The target is a DUF2249 domain-containing protein from Actinomycetes.

Target sequence: MTLYDPHAAADTDEFDVRKIPKSQRHPMIFARFDELAAGESFVLVNSHDPIHLREEFARDRPGTYDWRYLQGSTSDRLWRIRIVRITEP

Starting nanobody, numbered sequentially like the target: QVQLQESGGGLVQPGGSLRLSCAASGSISSMNVLGWYRQDPGKGRELVALIFSDGTLVYAGSVKGRFTISRDNAKNTVYLEMSSLKPEDTAVYYCNAKRQIAPRVYDDFWGQGTQVTVSS

Co-folded model of the target and the binder:
Amino acid sequence: MTLYDPHAAADTDEFDVRKIPKSQRHPMIFARFDELAAGESFVLVNSHDPIHLREEFARDRPGTYDWRYLQGSTSDRLWRIRIVRITEP
Amino acid sequence: QVQLQESGGGLVQPGGSLRLSCAASGSISSMNVLGWYRQDPGKGRELVALIFSDGTLVYAGSVKGRFTISRDNAKNTVYLEMSSLKPEDTAVYYCNAKRQIAPRVYDDFWGQGTQVTVSS
């Protein structure tokens, strides 16, 4: 269990997948997205640029989301992406 | 409790412009996201535009390039600048503010709406 840091999560609803087994990440991310109402979002936190996940969103949920890189550093192994639900589920 | 009041709606011709304002009774600087939604009679409410506390702007595809959302924290006001208006933009426009109070839990504040009608 990771120690909770309220200041690290104070401005965003972060969904950090770095400690989730890789095979479970994409299903859990889509489940989280599918719970959103229009205008709601979360911030995906990952150790690398999630290019394949982005491709899956474009293929499997077209027109429903906005994908916005907030932070991306290969050297720091930190990538933060805001994923916003645009349409009602 | 934050109260939101929209103004600036009206009747305009196609191609015209309007600026909507949303005055808040309290600070909007604590809000995680501010937005505009719209609703046609008999249909569901749809997202128009969002502005997040981190500066991220999001628009519905149908309004991108024509509408601009902005905020003035000193005046506790959210704006929607609308240009190149089309008849399909006719709707009641609602201001919305969300404040996160716990993970995945938000206070959700809505205005009463302002009518925009685009007709020749």
């Amino acid at each position: 269990m990771t120690l909770y840091d309220p200041h690290a999560a104070a401005d965003t609803d972060e969904f950090d997948v770095r400690k989730i087994p890789k095979s479970q990440r994409h299903p859990m991310i889509f489940a989280r997205f599918d719970e959103l109402a229009a205008g709601e979002s979360f911030v995906l936190v990952n150790s690398h640029d999630p290019i394949h996940l982005r491709e899956e969103f474009a293929r499997d949920r077209p027109g429903t989301y906005d994908w916005r890189y907030l932070q991306g550093s290969t050297s720091d192994r930190l990538w933060r992406i805001r994923i916003v639900r645009i349409t009602e589920p | 409790q934050v109260q939101l009041q929209e103004s600036g709606g009206g009747l305009v011709q196609p191609g015209g412009s309007l600026r909507l304002s949303c005055a808040a009774s309290g600070s909007i600087s604590s809000m995680n996201v501010l937005g505009w939604y719209r609703q046609d009679p008999g249909k569901g409410r749809e997202l128009v535009a969002l502005i997040f506390s981190d500066g991220t702007l999001v628009y519905a595809g149908s309004v991108k390039g024509r509408f601009t959302i902005s905020r003035d924290n000193a005046k506790n006001t959210v704006y929607l600048e609308m240009s190149s208006l089309k008849p399909e933009d006719t709707a009641v426009y609602y201001c919305n503010a969300k404040r996160q109070i716990a993970p995945r839990v938000y206070d959700d504040f809505w205005g009463q709406g302002t009518q925009v009608t685009v007709s020749s």

Nothing here is measured in the lab: every structure and every effect is a computed prediction.

## Trial 1: D54T

Binder D54, in CDR2, forms a salt bridge with R82 on a target strand. With D54T, predicted affinity is far lower, and the starting design remains the running best. The variant has no reliable pose, so its contacts cannot be read. Threonine is uncharged, and losing the pairing with the arginine is the likely cost.

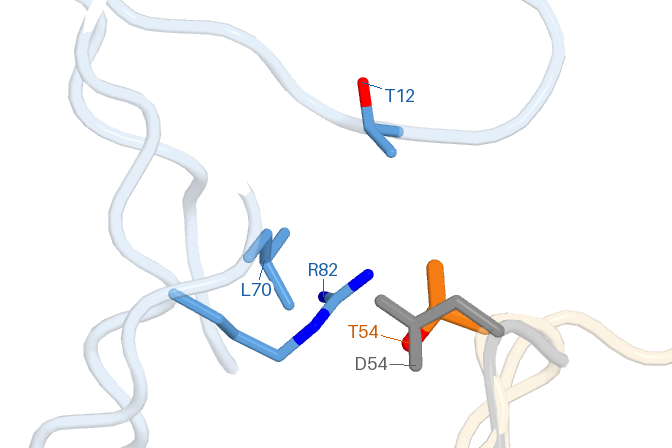
D54T is overlaid on the earlier pose near T12, L70 and R82, with the old side chain gray, the new one orange and target residues blue. The close-ups each come from a single predicted structure, whose polar contacts are dashed; the text goes by what most predictions agree on, which may be fewer bonds.

## Trial 2: F52G/Q100L

Binder F52, in CDR2, rests against target strand residues S41, R82 and V84, while Q100, in CDR3, only grazes target D11, T12 and D13. F52G/Q100L is predicted to bind far more weakly and is dropped. No dependable complex emerges. Glycine removes a packing ring and leucine brings a nonpolar group toward two aspartates, so either could be responsible.

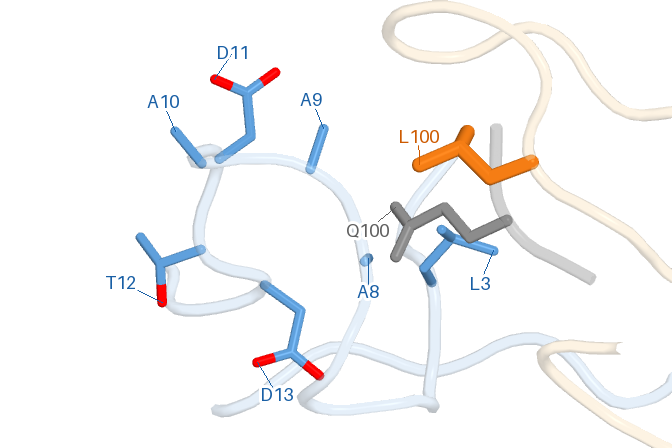
Q100L is shown with target L3 and A8 through D13.

## Trial 3: F52S

F52S alone replaces the ring lying on target S41, R82 and V84 with a small polar side chain. The mutation is predicted to be strongly deleterious and is not kept. The binder's placement becomes uncertain, probably because serine is too short to cover the same surface.

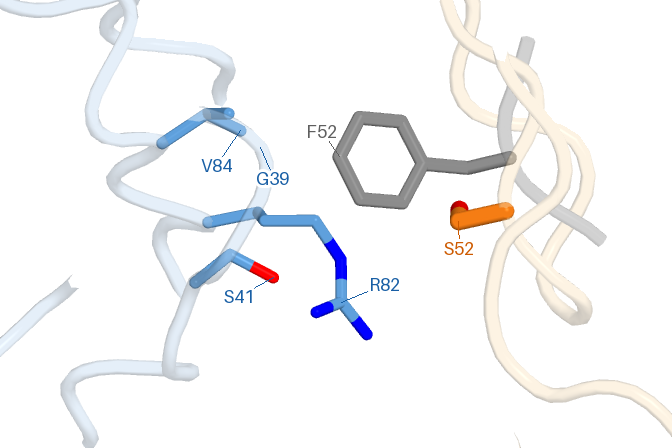
F52S is shown with target G39, S41, R82 and V84.

## Trial 4: Q100M/R104D

Both mutations fall in CDR3. Binder Q100 skims target D11 to D13, and R104 forms a salt bridge with target E35 while lying against the like-charged R32 on the same helix. The pair ranks far worse than the running best and yields no trustworthy pose. Aspartate might suit R32, but it would face E35 with the same charge and has much less reach than arginine. That is a plausible cause, although methionine may also contribute.

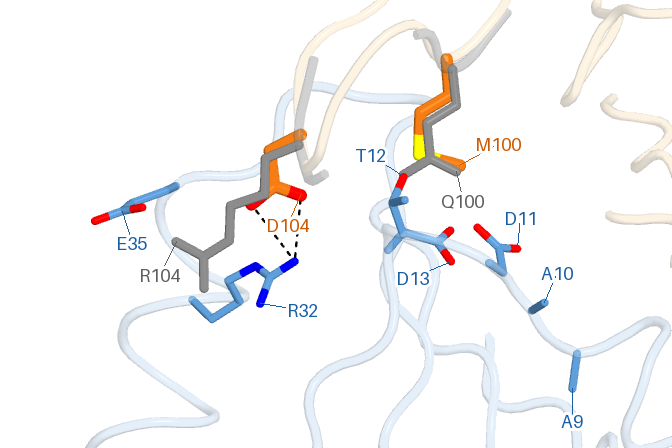
Q100M/R104D is shown with target A9 through D13, R32 and E35.

## Trial 5: F52W

F52W enlarges the binder's aromatic side chain over target S41, R82 and V84. Predicted affinity is much lower, so the starting design stands. The variant cannot be placed with confidence. Since both serine and tryptophan fare poorly, the site probably accepts only a narrow range of sizes.

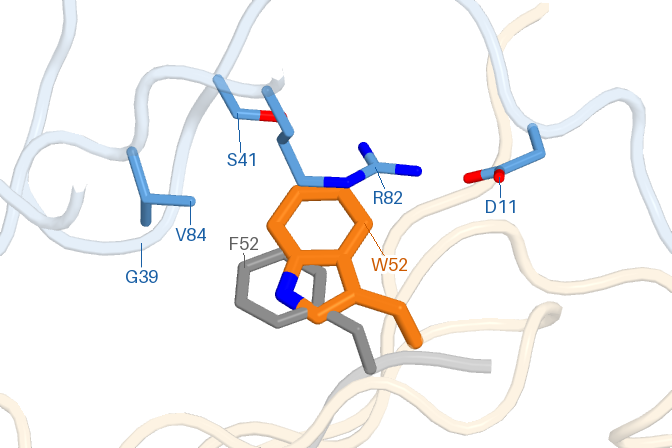
F52W is shown with target D11, G39, S41, R82 and V84.

## Trial 6: F52H

F52H puts a smaller, polar ring where phenylalanine meets target S41, R82 and V84. This variant is predicted to bind more tightly and becomes the running best. H52 gives up the packing on S41 and V84, but it lies against R82 and hydrogen-bonds to it, and binder D54 now packs on R82 as well. Neutral histidine can accept a hydrogen bond from arginine while keeping a flat ring, which may explain its advantage over the other residues tried here.

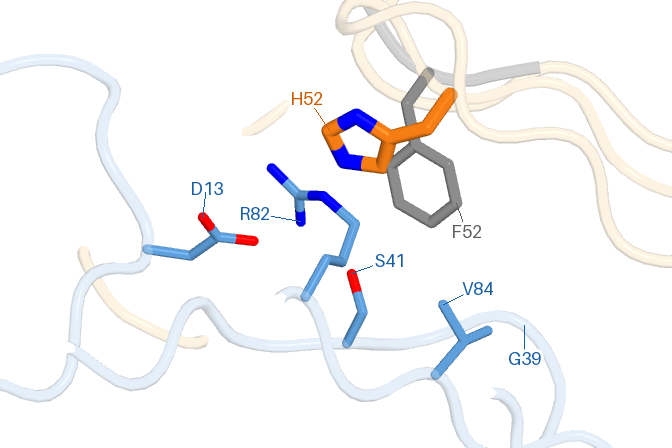
F52H is shown with target D13, G39, S41, R82 and V84.

## Trial 7: L50W/Y59A

In CDR2, binder L50 sits against target G39, and Y59 makes only marginal contact with target I86. L50W/Y59A ranks worse and is set aside. W50 hydrogen-bonds to the G39 backbone and spreads over target G39, S41, R82 and V84, while A59 has no lasting contact. The broader footprint does not explain the outcome. Tryptophan may crowd its neighbors, or Y59 may support the binder's own fold, and this trial cannot separate the two.

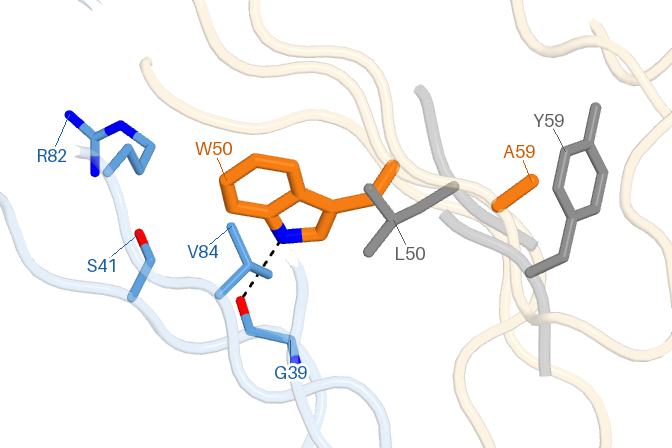
L50W/Y59A is shown with target G39, S41, R82 and V84.

## Trial 8: T56L

Binder T56, in CDR2, leans on R68 of a target strand. T56L is predicted to be deleterious, and threonine stays. Leucine still meets R68, and binder K98 and Y106 gain contact with target G39 and E40, respectively. However, binder D54 no longer packs on target R82, nor binder V58 on target V84. The larger side chain may shift CDR2 on the strands.

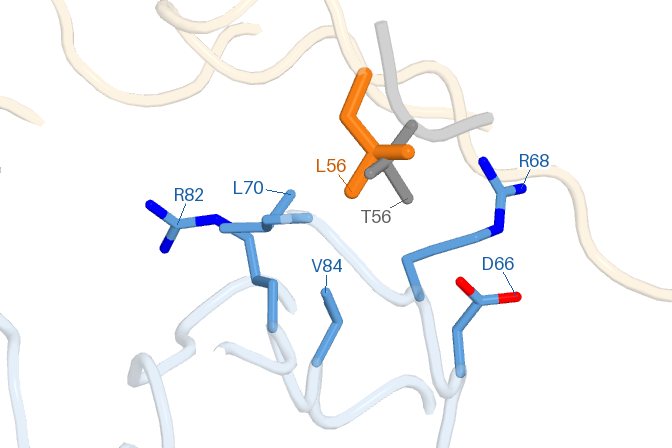
T56L is shown with target D66, R68, L70, R82 and V84.

## Trial 9: T56N

T56N offers target R68 an amide in place of the threonine that packs against it. Predicted affinity is lower, and the running best is unchanged. N56 keeps the packing and adds a hydrogen bond to R68, but binder H52 loses its hydrogen bond to target R82 and D54 loses its packing there. As with leucine, the replacement appears to unsettle the contacts around R82, which may matter more than a new bond to R68.

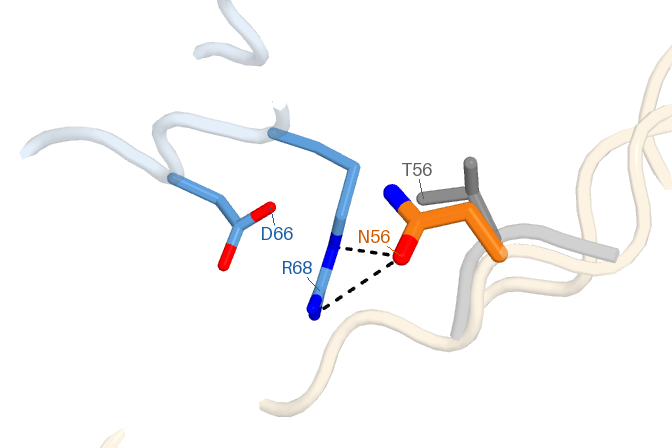
T56N is shown with target D66 and R68, with the old binder overlaid on the new pose.

## Trial 10: H52T/V58F

Binder H52 packs on and hydrogen-bonds to target R82, and V58, also in CDR2, contacts target D66, V84 and I86. The double mutant is predicted to bind much more weakly and is discarded. T52 hardly reaches R82, and F58 keeps D66 and I86 but loses V84, while binder Y106 picks up target E40. The result fits a need for a ring at position 52, though the added bulk at 58 could share the blame.

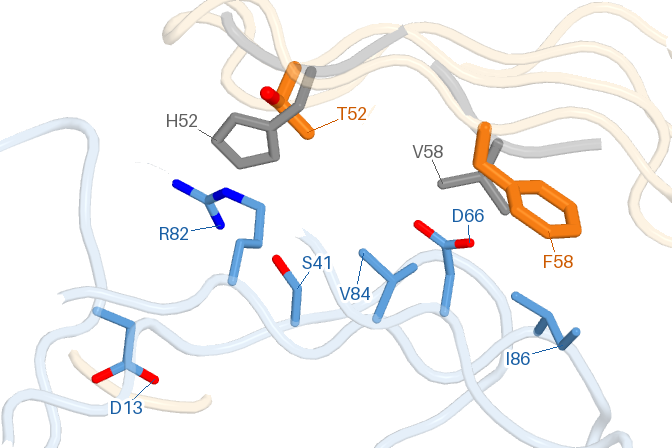
H52T/V58F is shown with target D13, S41, D66, R82, V84 and I86.

## Trial 11: N32F

Binder N32, in CDR1, has no persistent contact with the target. N32F ranks worse than the running best and is not retained. The phenylalanine only brushes target D11, D13 and R82, while the H52 hydrogen bond and the D54 packing on R82 both disappear. A bulky nonpolar ring beside this charged patch seems to disturb existing contacts while offering little in return.

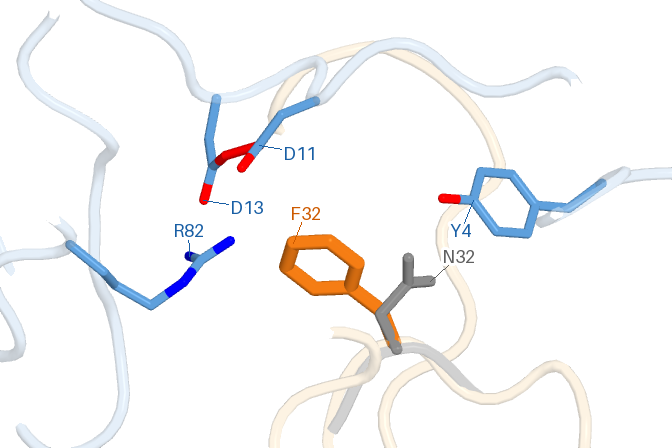
N32F is shown with target Y4, D11, D13 and R82, with the old binder overlaid on the new pose.

## Trial 12: T56A/R104Q

Binder T56 packs on target R68, and R104 lies against target R32 while pairing with E35. With T56A/R104Q, predicted affinity is far lower, and neither mutation is kept. A56 and Q104 still touch R68 and R32, respectively, and binder Y106 gains target E40, but the salt bridge to E35 is gone. Target R82 also loses its hydrogen bond with H52 and both its packing and its salt bridge with D54. Relieving the like-charge contact with R32 apparently does not offset these losses, although they cannot be assigned to one mutation.

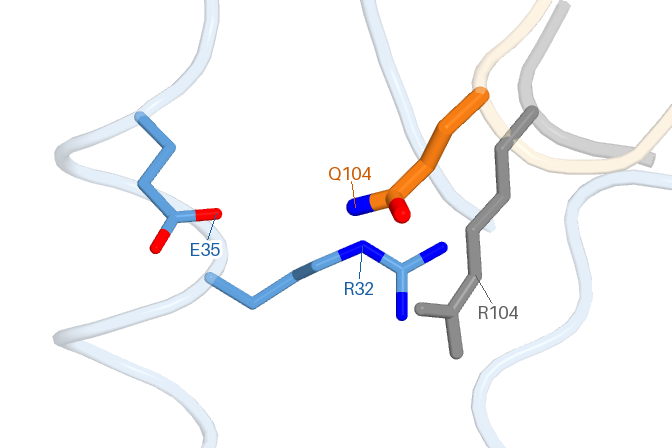
R104Q is shown with target R32 and E35, with the old binder overlaid on the new pose.

## Trial 13: Q100R

In the running best, binder Q100 makes only glancing contact with T12 and D13 in a target loop. Q100R is predicted to be beneficial and is carried forward with F52H. The arginine packs on D13, forms a salt bridge with it and hydrogen-bonds to the backbone of target D11. Its length and positive charge probably suit this acidic stretch. Binder K98 and Y106 also gain contact with target G39 and E40, but they do so with T56L too, so those contacts alone are unlikely to explain the gain.

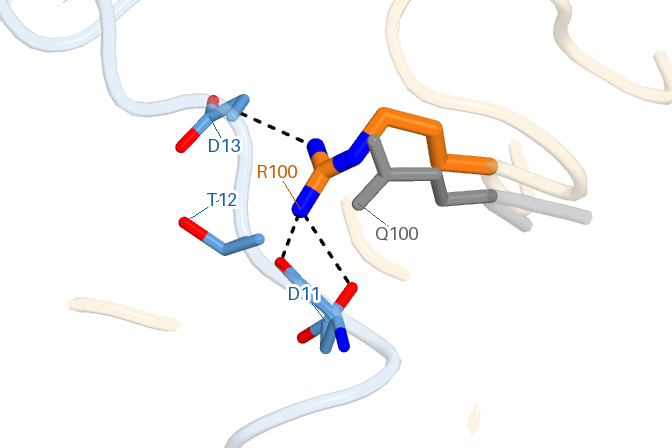
Q100R is shown with target D11, T12 and D13.

## Trial 14: L50Y/V58A

Binder L50 rests on target G39, and V58 on target D66, V84 and I86. Predicted affinity is higher with L50Y/V58A, and both mutations join the running best. Y50 keeps G39, reaches V84 and hydrogen-bonds to target S41. A58 retains only D66, and binder framework residue L47 gains contact with G39. Tyrosine appears to take over V84 from valine, and the smaller alanine may make room for it, but neither mutation is tested alone.

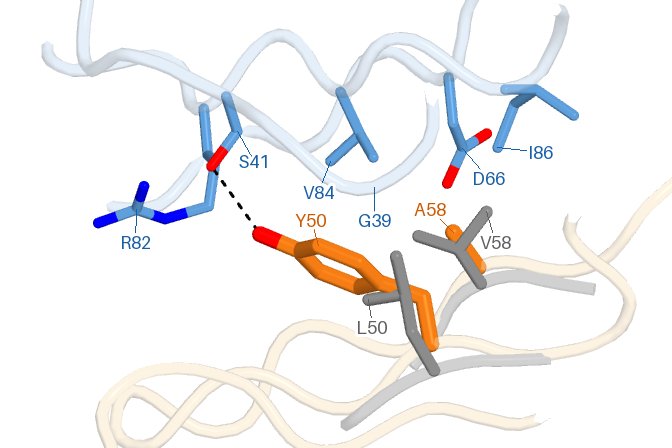
L50Y/V58A is shown with target G39, S41, D66, R82, V84 and I86.

## Trial 15: D54K/L57R

Binder D54 now packs on target L70 and R82 and keeps its salt bridge with R82. L57, also in CDR2, lightly touches target D66 and R68. D54K/L57R is predicted to be strongly deleterious and is dropped. No reliable binding geometry is found. Lysine would turn the attraction to R82 into repulsion, and R57 would add positive charge near R68, so both may contribute.

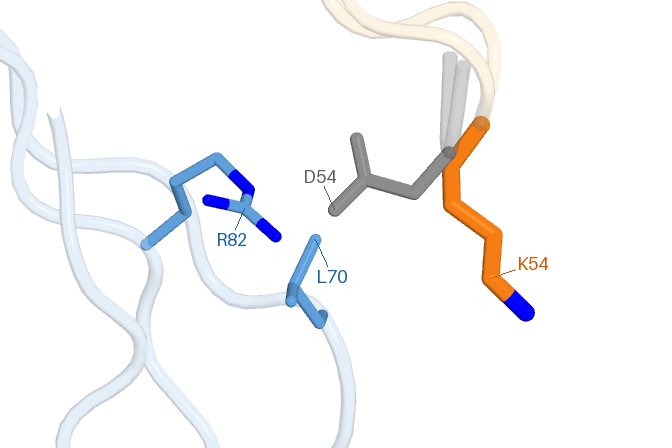
D54K is overlaid on the earlier pose beside target L70 and R82.

## Trial 16: D54I

D54I places a hydrophobic side chain where the binder's aspartate contacts target L70 and pairs with R82. The variant ranks far worse, and D54 stays. Its pose is again uncertain. Isoleucine could in principle pack on L70, but together with the threonine and lysine variants, this result suggests that the negative charge facing R82 is what counts.

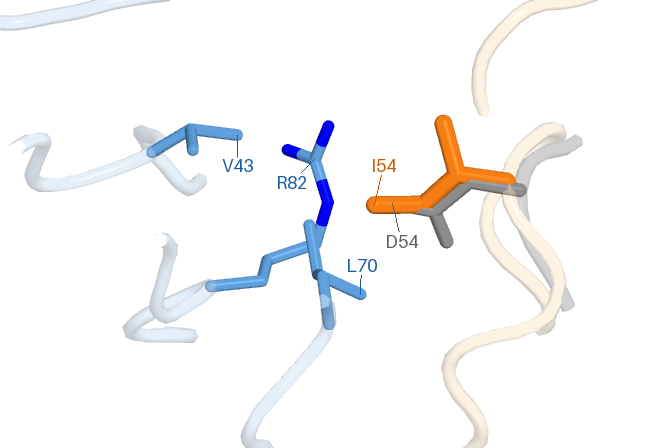
D54I is overlaid on the earlier pose near target V43, L70 and R82.

## Trial 17: Y50E

Binder Y50 covers target G39 and V84 and hydrogen-bonds to S41. Y50E is predicted to bind far more weakly, leaving the running best in place. The prediction settles on no dependable pose. Glutamate probably replaces too little of the ring's packing and would partly bury a charge against uncharged residues.

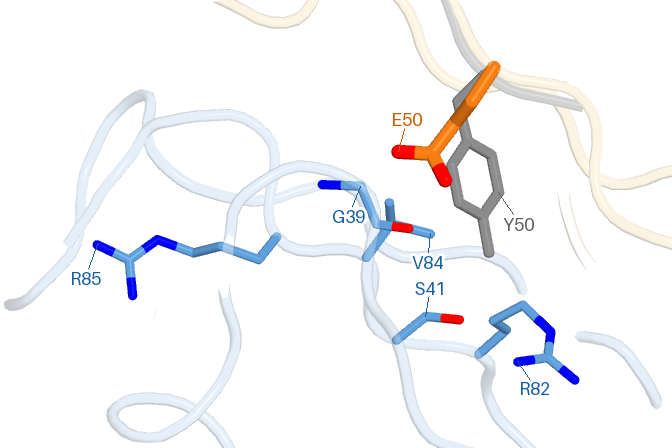
Y50E is overlaid on the earlier pose near target G39, S41, R82, V84 and R85.

## Trial 18: Y50H

Y50H shortens the binder ring that spans target G39, S41 and V84. Predicted affinity is much lower, and tyrosine is retained. Without a credible pose, the new contacts are unknown. Histidine may be too short to reach S41 and too polar to cover V84 well, particularly with only alanine at binder position 58.

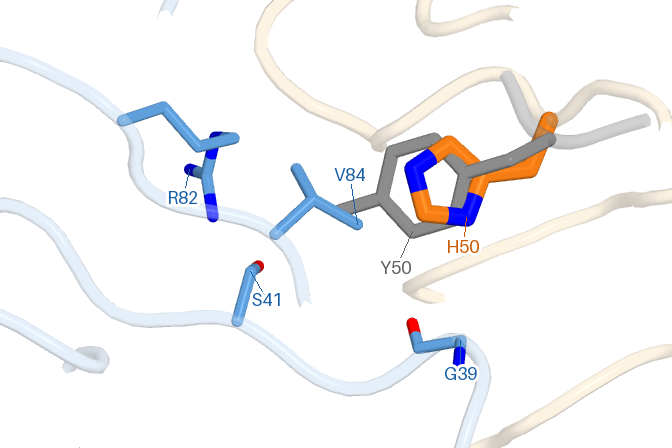
Y50H is shown with target G39, S41, R82 and V84.

## Overall best design

The overall best design carries L50Y/F52H/V58A/Q100R. It ranks far better than the starting nanobody, and its interface is predicted with confidence.

Final sequence: QVQLQESGGGLVQPGGSLRLSCAASGSISSMNVLGWYRQDPGKGRELVAYIHSDGTLAYAGSVKGRFTISRDNAKNTVYLEMSSLKPEDTAVYYCNAKRRIAPRVYDDFWGQGTQVTVSS

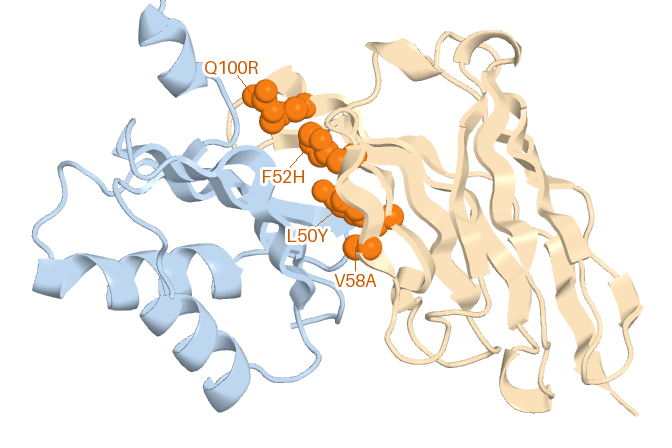
The whole final complex is shown with the target pale blue, the binder pale orange and the side chains that differ from the start as orange spheres.

## What the target wants from a binder

The predictions favor a binder whose CDR2 is organized around target R82. This takes a negative charge at binder position 54 and a compact, hydrogen-bonding ring at 52, supplied by aspartate and histidine. Threonine is preferred at 56, where it packs on target R68 and R82. Across target G39, S41 and V84, the favored combination is tyrosine at 50 with alanine at 58. The framework contributes too, with Y37 hydrogen-bonding to the backbone of target A38 and L47 resting on target G39 and I86.

In CDR3, the predictions favor long, positive side chains facing acidic patches. R100 hydrogen-bonds to the backbone of target D11 and packs on T12 and D13, although its salt bridge with D13 is not evident in the final complex. R104 pairs with target E35 despite the nearby R32, though it is only ever replaced alongside another mutation. Binder K98 and P103 add packing on target G39 and D11, respectively.

The predictions argue against removing the charge at binder position 54, using very small or very large residues at 52, putting leucine or asparagine at 56, adding a bulky ring at 32, and replacing Y50 with glutamate or histidine. New contacts elsewhere do not appear to compensate for a loosened hold on target R82.